Student: The target is a bacterial NUDIX domain-containing protein with this sequence: MKQQKIRTLVLCLFRHQDRILVSRDYDSVKQSDYYRPLGGGIEFGETSRDALIREIREELGAEIEQLTWLGTLENLFTLEGEPGHEIVLIYDAQFCDRTLYTLVWTNWHHNNAQQDAIKNLLNRS

The starting design is a 75-residue minibinder: MRRGRGEIVIFPSLGRNVAAAAREFEADDAEAFFLMFQLQRAEARDHGEPFDDEAVRAYEAAESPEEFLDAVLAL

Predicted structure:
């Protein structure tokens, strides 16, 4: 981020068979990967529930249901050498199409080299 | 929208053995691991599921994400 701001986010856990879906990204200053649950920033005029629905549609092309607000956390961190400050609304939710859980898990376990293909399937919508 | 280098991957659930999960992923970003722990603990509590009691005690005692991760890796 170019400017020191407090950001407001929604994050959600999508769990299947003792695994969760997360985003993996890279910090070039730390030279390491880091992981976060799926979700993203709340836009002006949006409720946190609507933001989560929008973010999951954008990232996966998926519909979600049974959204439950679990609480709010403060997250202070360093990313790319810059301080970060987030207010994180935590949600639980389910994919409306429960076969998405199986599809992702099955393709992952068939061949680790197919992880890019699984990502492309999930992100094509 | 696509995010630069981001990719969607599978991460282990922490609830049964947080130390083992930290080691499996070679967790070295204490801040990110701390957030992940808090999120998964909140979900487990809402579902009434057991969660690693020793890791919870380490979390309650820690004054920083780094202190928490160090304590977990010592378990």
């Amino acid at each position: 981020m170019k400017q020191q701001k407090i950001r407001t986010l929604v994050l959600c856990l999508f769990r299947h068979q003792d695994r969760i879906l997360v985003s993996r990204d890279y910090d070039s200053v730390k030279q390491s990967d880091y992981y976060r649950p799926l979700g993203g920033g709340i836009e002006f005029g949006e409720t946190s529930r609507d933001a989560l629905i929008r973010e999951i549609r954008e990232e996966l092309g998926a519909e979600i249901e049974q959204l439950t607000w679990l609480g709010t956390l403060e997250n202070l961190f360093t990313l790319e050498g810059e301080p970060g400050h987030e207010i994180v609304l935590i949600y639980d939710a389910q994919f409306c199409d429960r076969t998405l859980y199986t599809l992702v898990w099955t393709n992952w376990h068939h061949n680790n080299a197919q992880q890019d293909a699984i990502k492309n399937l999930l992100n094509r919508s | 929208m696509r995010r630069g280098r981001g990719e969607i991957v599978i991460f282990p659930s922490l609830g049964r053995n947080v130390a083992a999960a930290a080691r499996e992923f070679e967790a070295d970003d204490a801040e990110a691991f701390f957030l992940m722990f808090q999120l998964q603990r909140a979900e487990a509590r809402d579902h009434g599921e057991p969660f690693d009691d020793e890791a919870v005690r380490a979390y309650e005692a820690a004054e920083s994400p780094e202190e928490f991760l160090d304590a977990v890796l010592a378990l």

How do they meet?

Tutor: The binder's first strand pairs with the target strand running through Ile20, Val22 and Arg24. Its second helix lies across a largely hydrophobic patch formed by target Leu13, Pro37, Leu70, Leu73 and Ile90, with salt bridges to target Lys30 and Arg15 at either end. These structures, and every effect on binding we discuss, come from computation and not from experiment.

Student: What does V9Y/Q38Y do to the starting design?

Tutor: Binder Val9, in the strand, pairs with the backbone of target Val22 and touches Arg24 and Tyr35, while binder Gln38, in the second helix, meets target Leu73. This variant is predicted to diminish binding, so the start remains the working design. The tyrosines keep those contacts and add target Val22 and Ile90, respectively, but binder Leu35 and Leu39 lose touch with target Asn75 and Leu73. The added bulk may unsettle the helix, though neither replacement can be blamed individually.

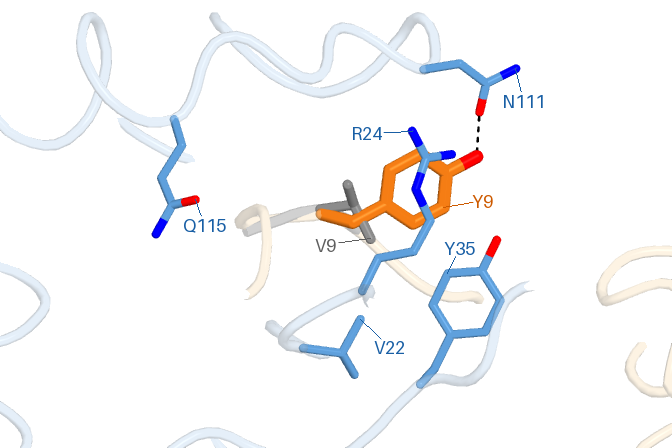
V9Y is shown near target Val22, Arg24 and Tyr35, with the old side chain gray, the new one orange and target residues blue. Dashes in these pictures mark polar contacts in a single prediction; the discussion ignores those that don't recur across predictions.

Student: What about F11L?

Tutor: Binder Phe11, also in the strand, pairs with the backbone of target Ile20 and rests against Ile20, Val22 and Tyr35. The replacement is predicted to boost binding greatly and enters the working design. Leucine keeps the backbone pairing and the packing against target Val22 and Tyr35, and binder Ile8 and Ile10 gain target Leu38 and Leu21, although some contacts elsewhere disappear. A smaller hydrophobic side chain may let the strand settle more comfortably.

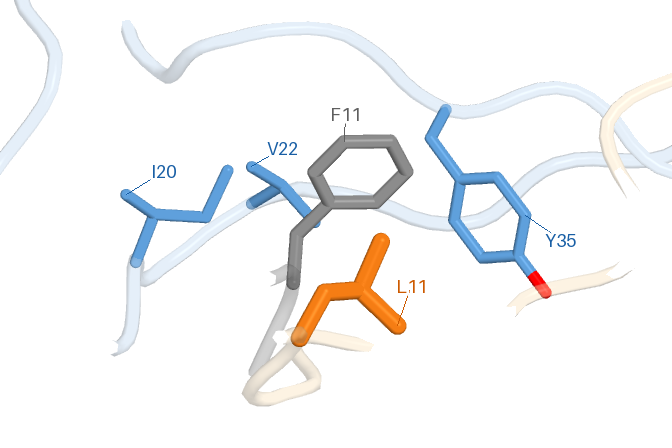
F11L is shown beside target Ile20, Val22 and Tyr35.

Student: And R3E/G6K, in the binder's opening loop?

Tutor: Binder Arg3 only grazes target Arg36, and binder Gly6 brushes target Ser23, Arg24 and Asp25. Predicted binding is essentially unchanged, so the pair is left out. Glu3 finds no lasting partner, while Lys6 touches target Ser23 and forms a salt bridge with Glu59. An ion pair on a flexible loop may barely repay the cost of ordering it.

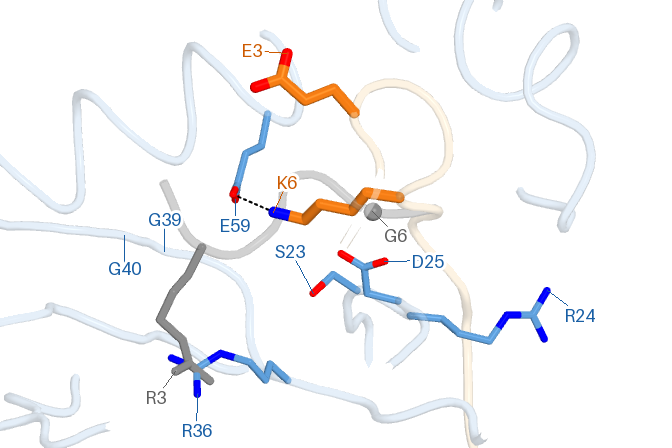
R3E/G6K is shown with target Ser23, Arg36 and Glu59.

Student: How does A32Y fare?

Tutor: Binder Ala32, early in the second helix, sits against target Tyr34. Tyrosine here is predicted to diminish binding, and alanine stays. The new ring meets target Tyr35 instead, and binder Asp29 loses both its salt bridge to target Lys30 and its contact with Tyr34. The ring probably crowds the neighboring loop out of position.

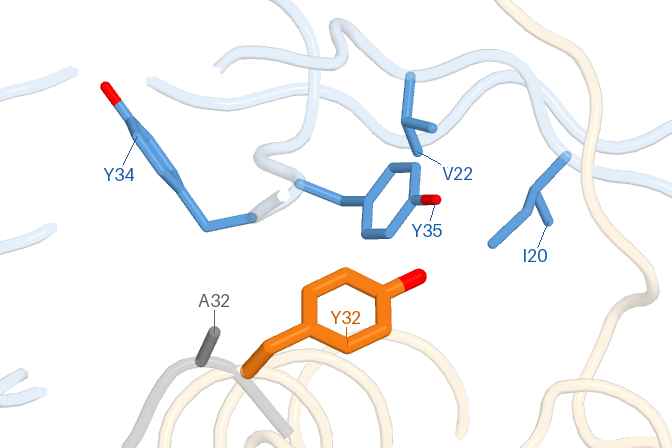
A32Y is shown near target Tyr34 and Tyr35.

Student: What happens with R3H?

Tutor: Binder Arg3 still has just that glancing contact with target Arg36. Computed binding holds about level, and the working design stays as it is. His3 reaches target Glu59 and binder Asp28 meets target Ser32, but binder Ile8 and Met36 lose target Leu38 and Tyr35. The gains and losses may cancel.

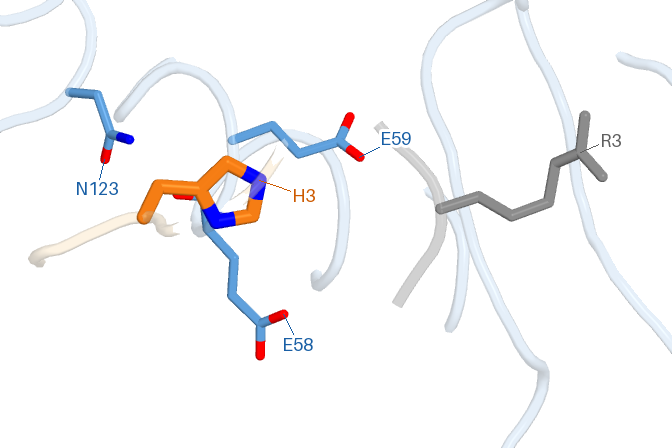
R3H is shown near target Glu58 and Glu59, with the old binder laid onto the new pose.

Student: And L39V?

Tutor: Binder Leu39, midway along the second helix, nestles among target Leu13, Pro37 and Ile90. Valine makes no appreciable difference to predicted binding and is not adopted. It reaches the same residues, which suggests that this patch tolerates a shorter aliphatic side chain.

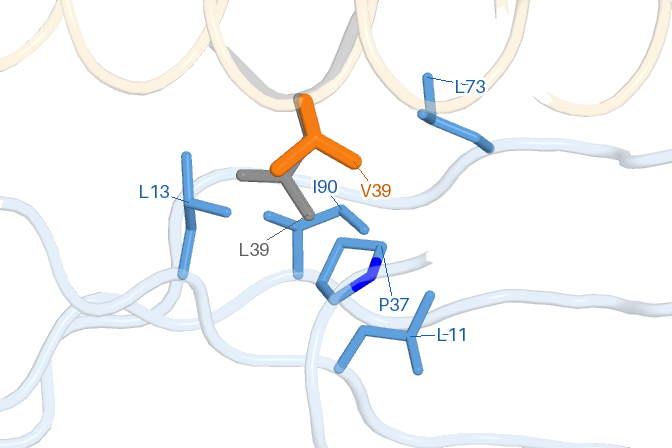
L39V is shown among target Leu13, Pro37 and Ile90.

Student: What about L39I/A42L?

Tutor: Binder Leu39 occupies that same patch, and Ala42, a turn further on, scarcely reaches target Leu70 and Ile90. Together the replacements are predicted to boost binding, and both join the working design. Ile39 keeps leucine's partners, while Leu42 lies against target Gly71 and Ile90. Filling the space beside a glycine is a plausible explanation, but no variant isolates A42L, so the credit belongs to the pair.

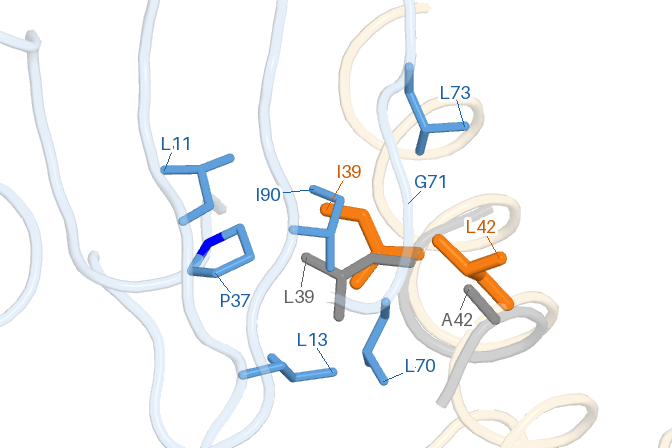
L39I/A42L is shown with target Leu13, Pro37, Gly71 and Ile90.

Student: What does I10R/L35R do?

Tutor: In the strand, binder Ile10 contacts target Arg19, Leu21, Val104, Trp105 and Trp108. In the second helix, binder Leu35 touches target Asn75. This variant is predicted to diminish binding sharply and is set aside. Arg10 loses target Trp108 but makes hydrogen bonds with Tyr101 and Thr106. Arg35 keeps target Asn75 and forms a salt bridge with Glu86, yet sits near the positive Arg36. Charge in a hydrophobic cluster, repulsion at the helix, or both may outweigh the new polar bonds.

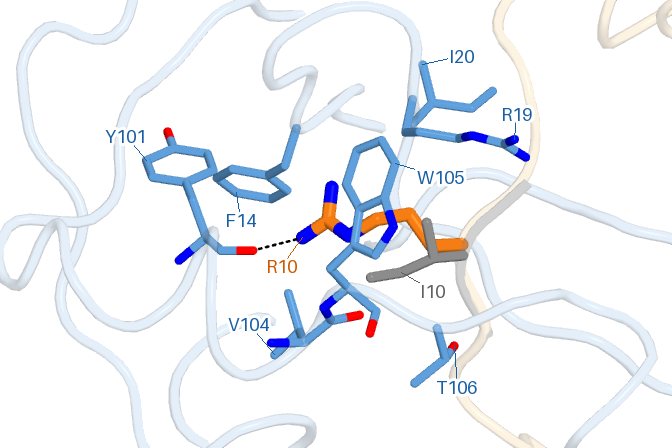
I10R is shown near target Arg19, Tyr101, Val104, Trp105 and Thr106.

Student: And D29T?

Tutor: Binder Asp29, in the loop before the second helix, forms a salt bridge with target Lys30 and touches Tyr34, though it lies close to the negative Asp27. Threonine is predicted to diminish binding greatly, so aspartate stays. Thr29 retains only target Tyr34. The salt bridge seems to be worth much more than relief from the nearby like charge.

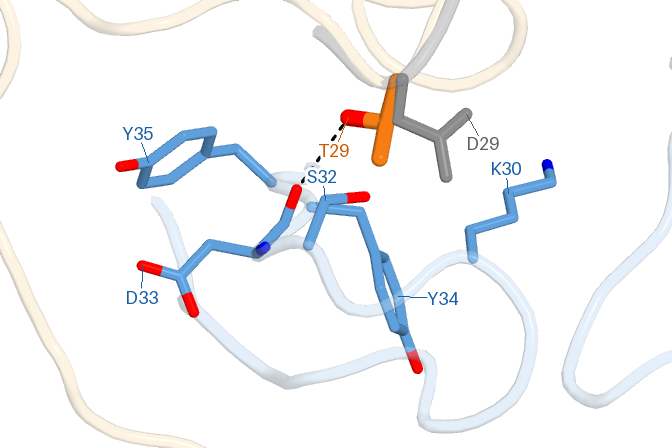
D29T is shown beside target Lys30 and Tyr34.

Student: How about R5E?

Tutor: Binder Arg5, in the opening loop, makes faint contact with target Asp25. Reversing its charge leaves modelled binding about the same, and arginine is retained. Glu5 likewise only skims target Asp25, probably too loosely for its charge to matter.

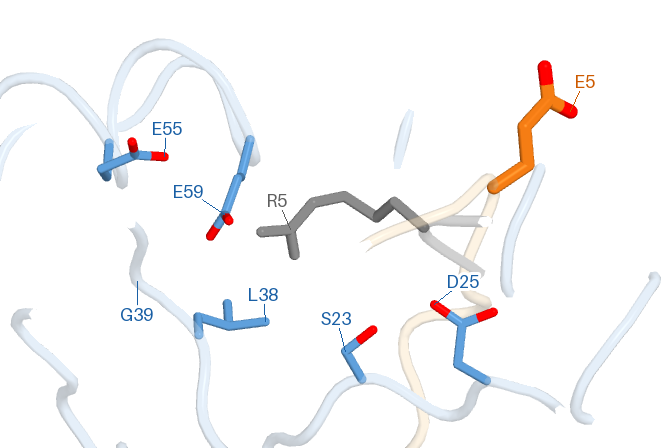
R5E is shown with target Ser23, Asp25 and Glu59.

Student: What happens with I10V?

Tutor: Binder Ile10 sits among target Arg19, Leu21, Val104, Trp105 and Trp108. Predicted binding hardly moves, and the working design keeps isoleucine. Valine gives up target Leu21 and Val104 but holds Arg19 and the tryptophans, which may be the contacts that matter most here.

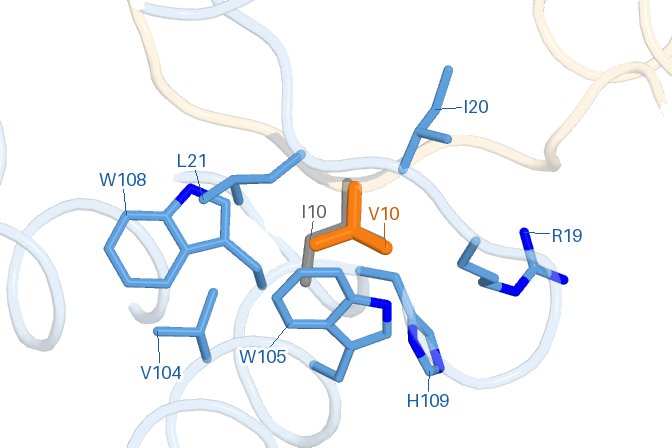
I10V is shown among target Arg19, Leu21, Val104, Trp105 and Trp108.

Student: And I39V/L42F?

Tutor: Binder Ile39 touches target Leu13, Pro37 and Ile90, and binder Leu42 touches target Gly71 and Ile90. The pair is predicted to diminish binding and is not carried forward. Val39 keeps the same partners, whereas Phe42 stays on target Gly71 but trades Ile90 for Leu73. Since valine is tolerated in L39V, a poorly fitting ring is the likelier cause, although that comparison has alanine at binder position 42.

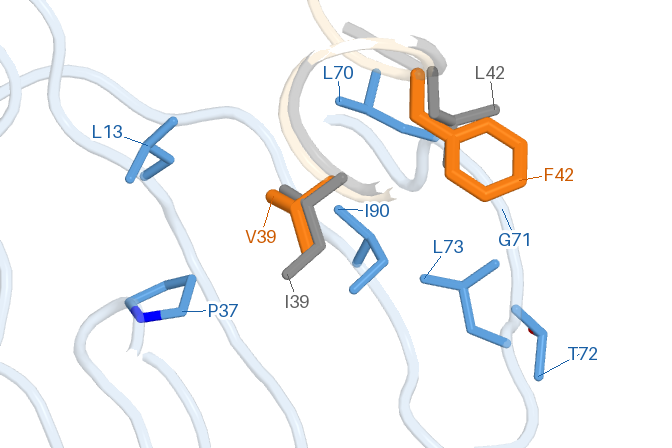
I39V/L42F is shown with target Leu13, Pro37, Gly71, Leu73 and Ile90.

Student: What about R3S?

Tutor: In the current working design, binder Arg3 lightly brushes target Asp25. Serine is predicted to leave binding much as it is, so it is not taken up. It makes no persistent target contact, consistent with this position contributing little.

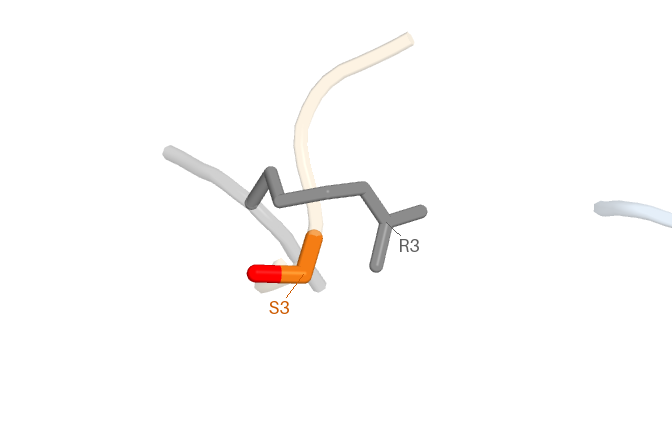
R3S is shown with no target residue close enough to be drawn.

Student: How does L35G/L42F fare?

Tutor: Binder Leu35 rests on target Asn75, and binder Leu42 on target Gly71 and Ile90. These replacements are predicted to diminish binding severely, and both leucines stay. Gly35 has no stable contact, and Phe42 keeps only target Gly71. Glycine removes packing and tends to destabilize helices, which may compound an awkward ring, but its share is not isolated.

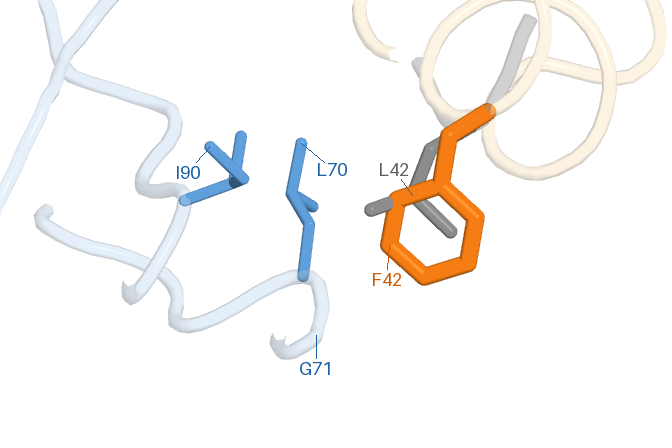
L42F is shown beside target Leu70, Gly71 and Ile90.

Student: And F25W?

Tutor: Binder Phe25, in the first helix, leans on target Tyr35. Tryptophan is predicted to boost binding and becomes part of the working design. It keeps target Tyr35, extends to Ile20 and makes a hydrogen bond from its own backbone to Tyr35, although binder Met36 loses contact with that tyrosine. The broader ring probably covers this hydrophobic surface more fully.

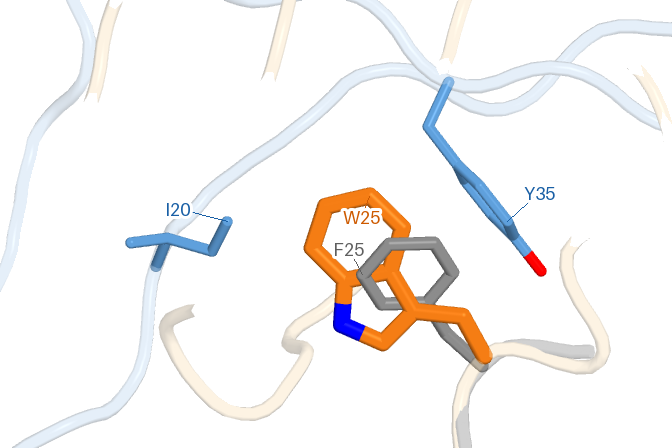
F25W is shown with target Ile20 and Tyr35.

Student: What does L11D/A32P do?

Tutor: Binder Leu11 pairs with the backbone of target Ile20 and now contacts Ile20, Val22 and Tyr35, while binder Ala32 just grazes target Tyr34 and Tyr35. The variant is predicted to diminish binding greatly and is dropped. The binder shifts on the target: Asp11 has no settled partner, Pro32 lands on target Leu70, and binder Val9 and Ser13 lose contacts with target Tyr35 and Asp18. A charge on a hydrophobic surface and a proline in a helix could each be responsible.

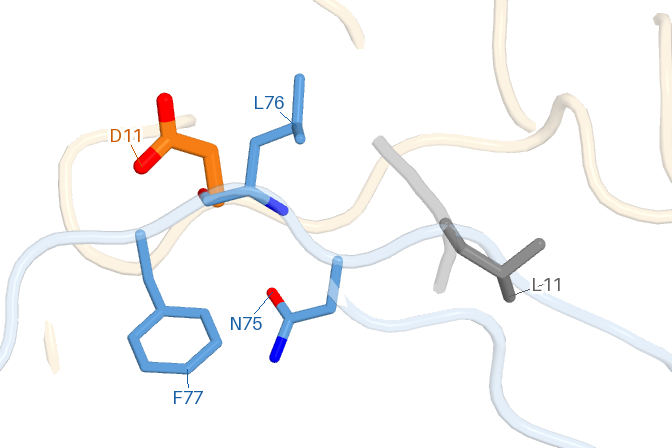
L11D is shown with target Asn75, Leu76 and Phe77, with the old binder laid onto the new pose.

Student: Which design comes out best overall?

Tutor: The one carrying F11L/F25W/L39I/A42L, a combination predicted to boost binding greatly over the start, with a confidently modelled interface. Its sequence is: MRRGRGEIVILPSLGRNVAAAAREWEADDAEAFFLMFQIQRLEARDHGEPFDDEAVRAYEAAESPEEFLDAVLAL

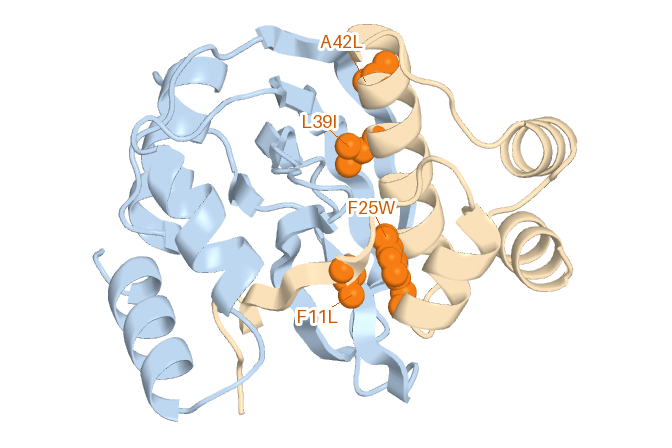
The whole final complex is shown with the target pale blue, the binder pale orange and the side chains that differ from the start as orange spheres.

Student: So what does this target want from a binder?

Tutor: The predictions favor a strand that pairs through binder positions 7, 9 and 11 with target Arg24, Val22 and Ile20. Leucine suits position 11 better than phenylalanine, and either isoleucine or valine at 10 serves against the target's tryptophans. Beside the strand, they favor tryptophan at 25, spanning target Ile20 and Tyr35, and aspartate at 29, paired with target Lys30. The second helix does best with a small alanine at 32 and aliphatic side chains at 35, 39 and 42.

They disfavor losing the Asp29 salt bridge or placing tyrosine at 32. Paired replacements also argue, less specifically, against charges at 10, 11 and 35, aromatic rings at 9, 38 and 42, and glycine or proline in the second helix. Replacements at 3, 5 and 6 in the opening loop make little predicted difference.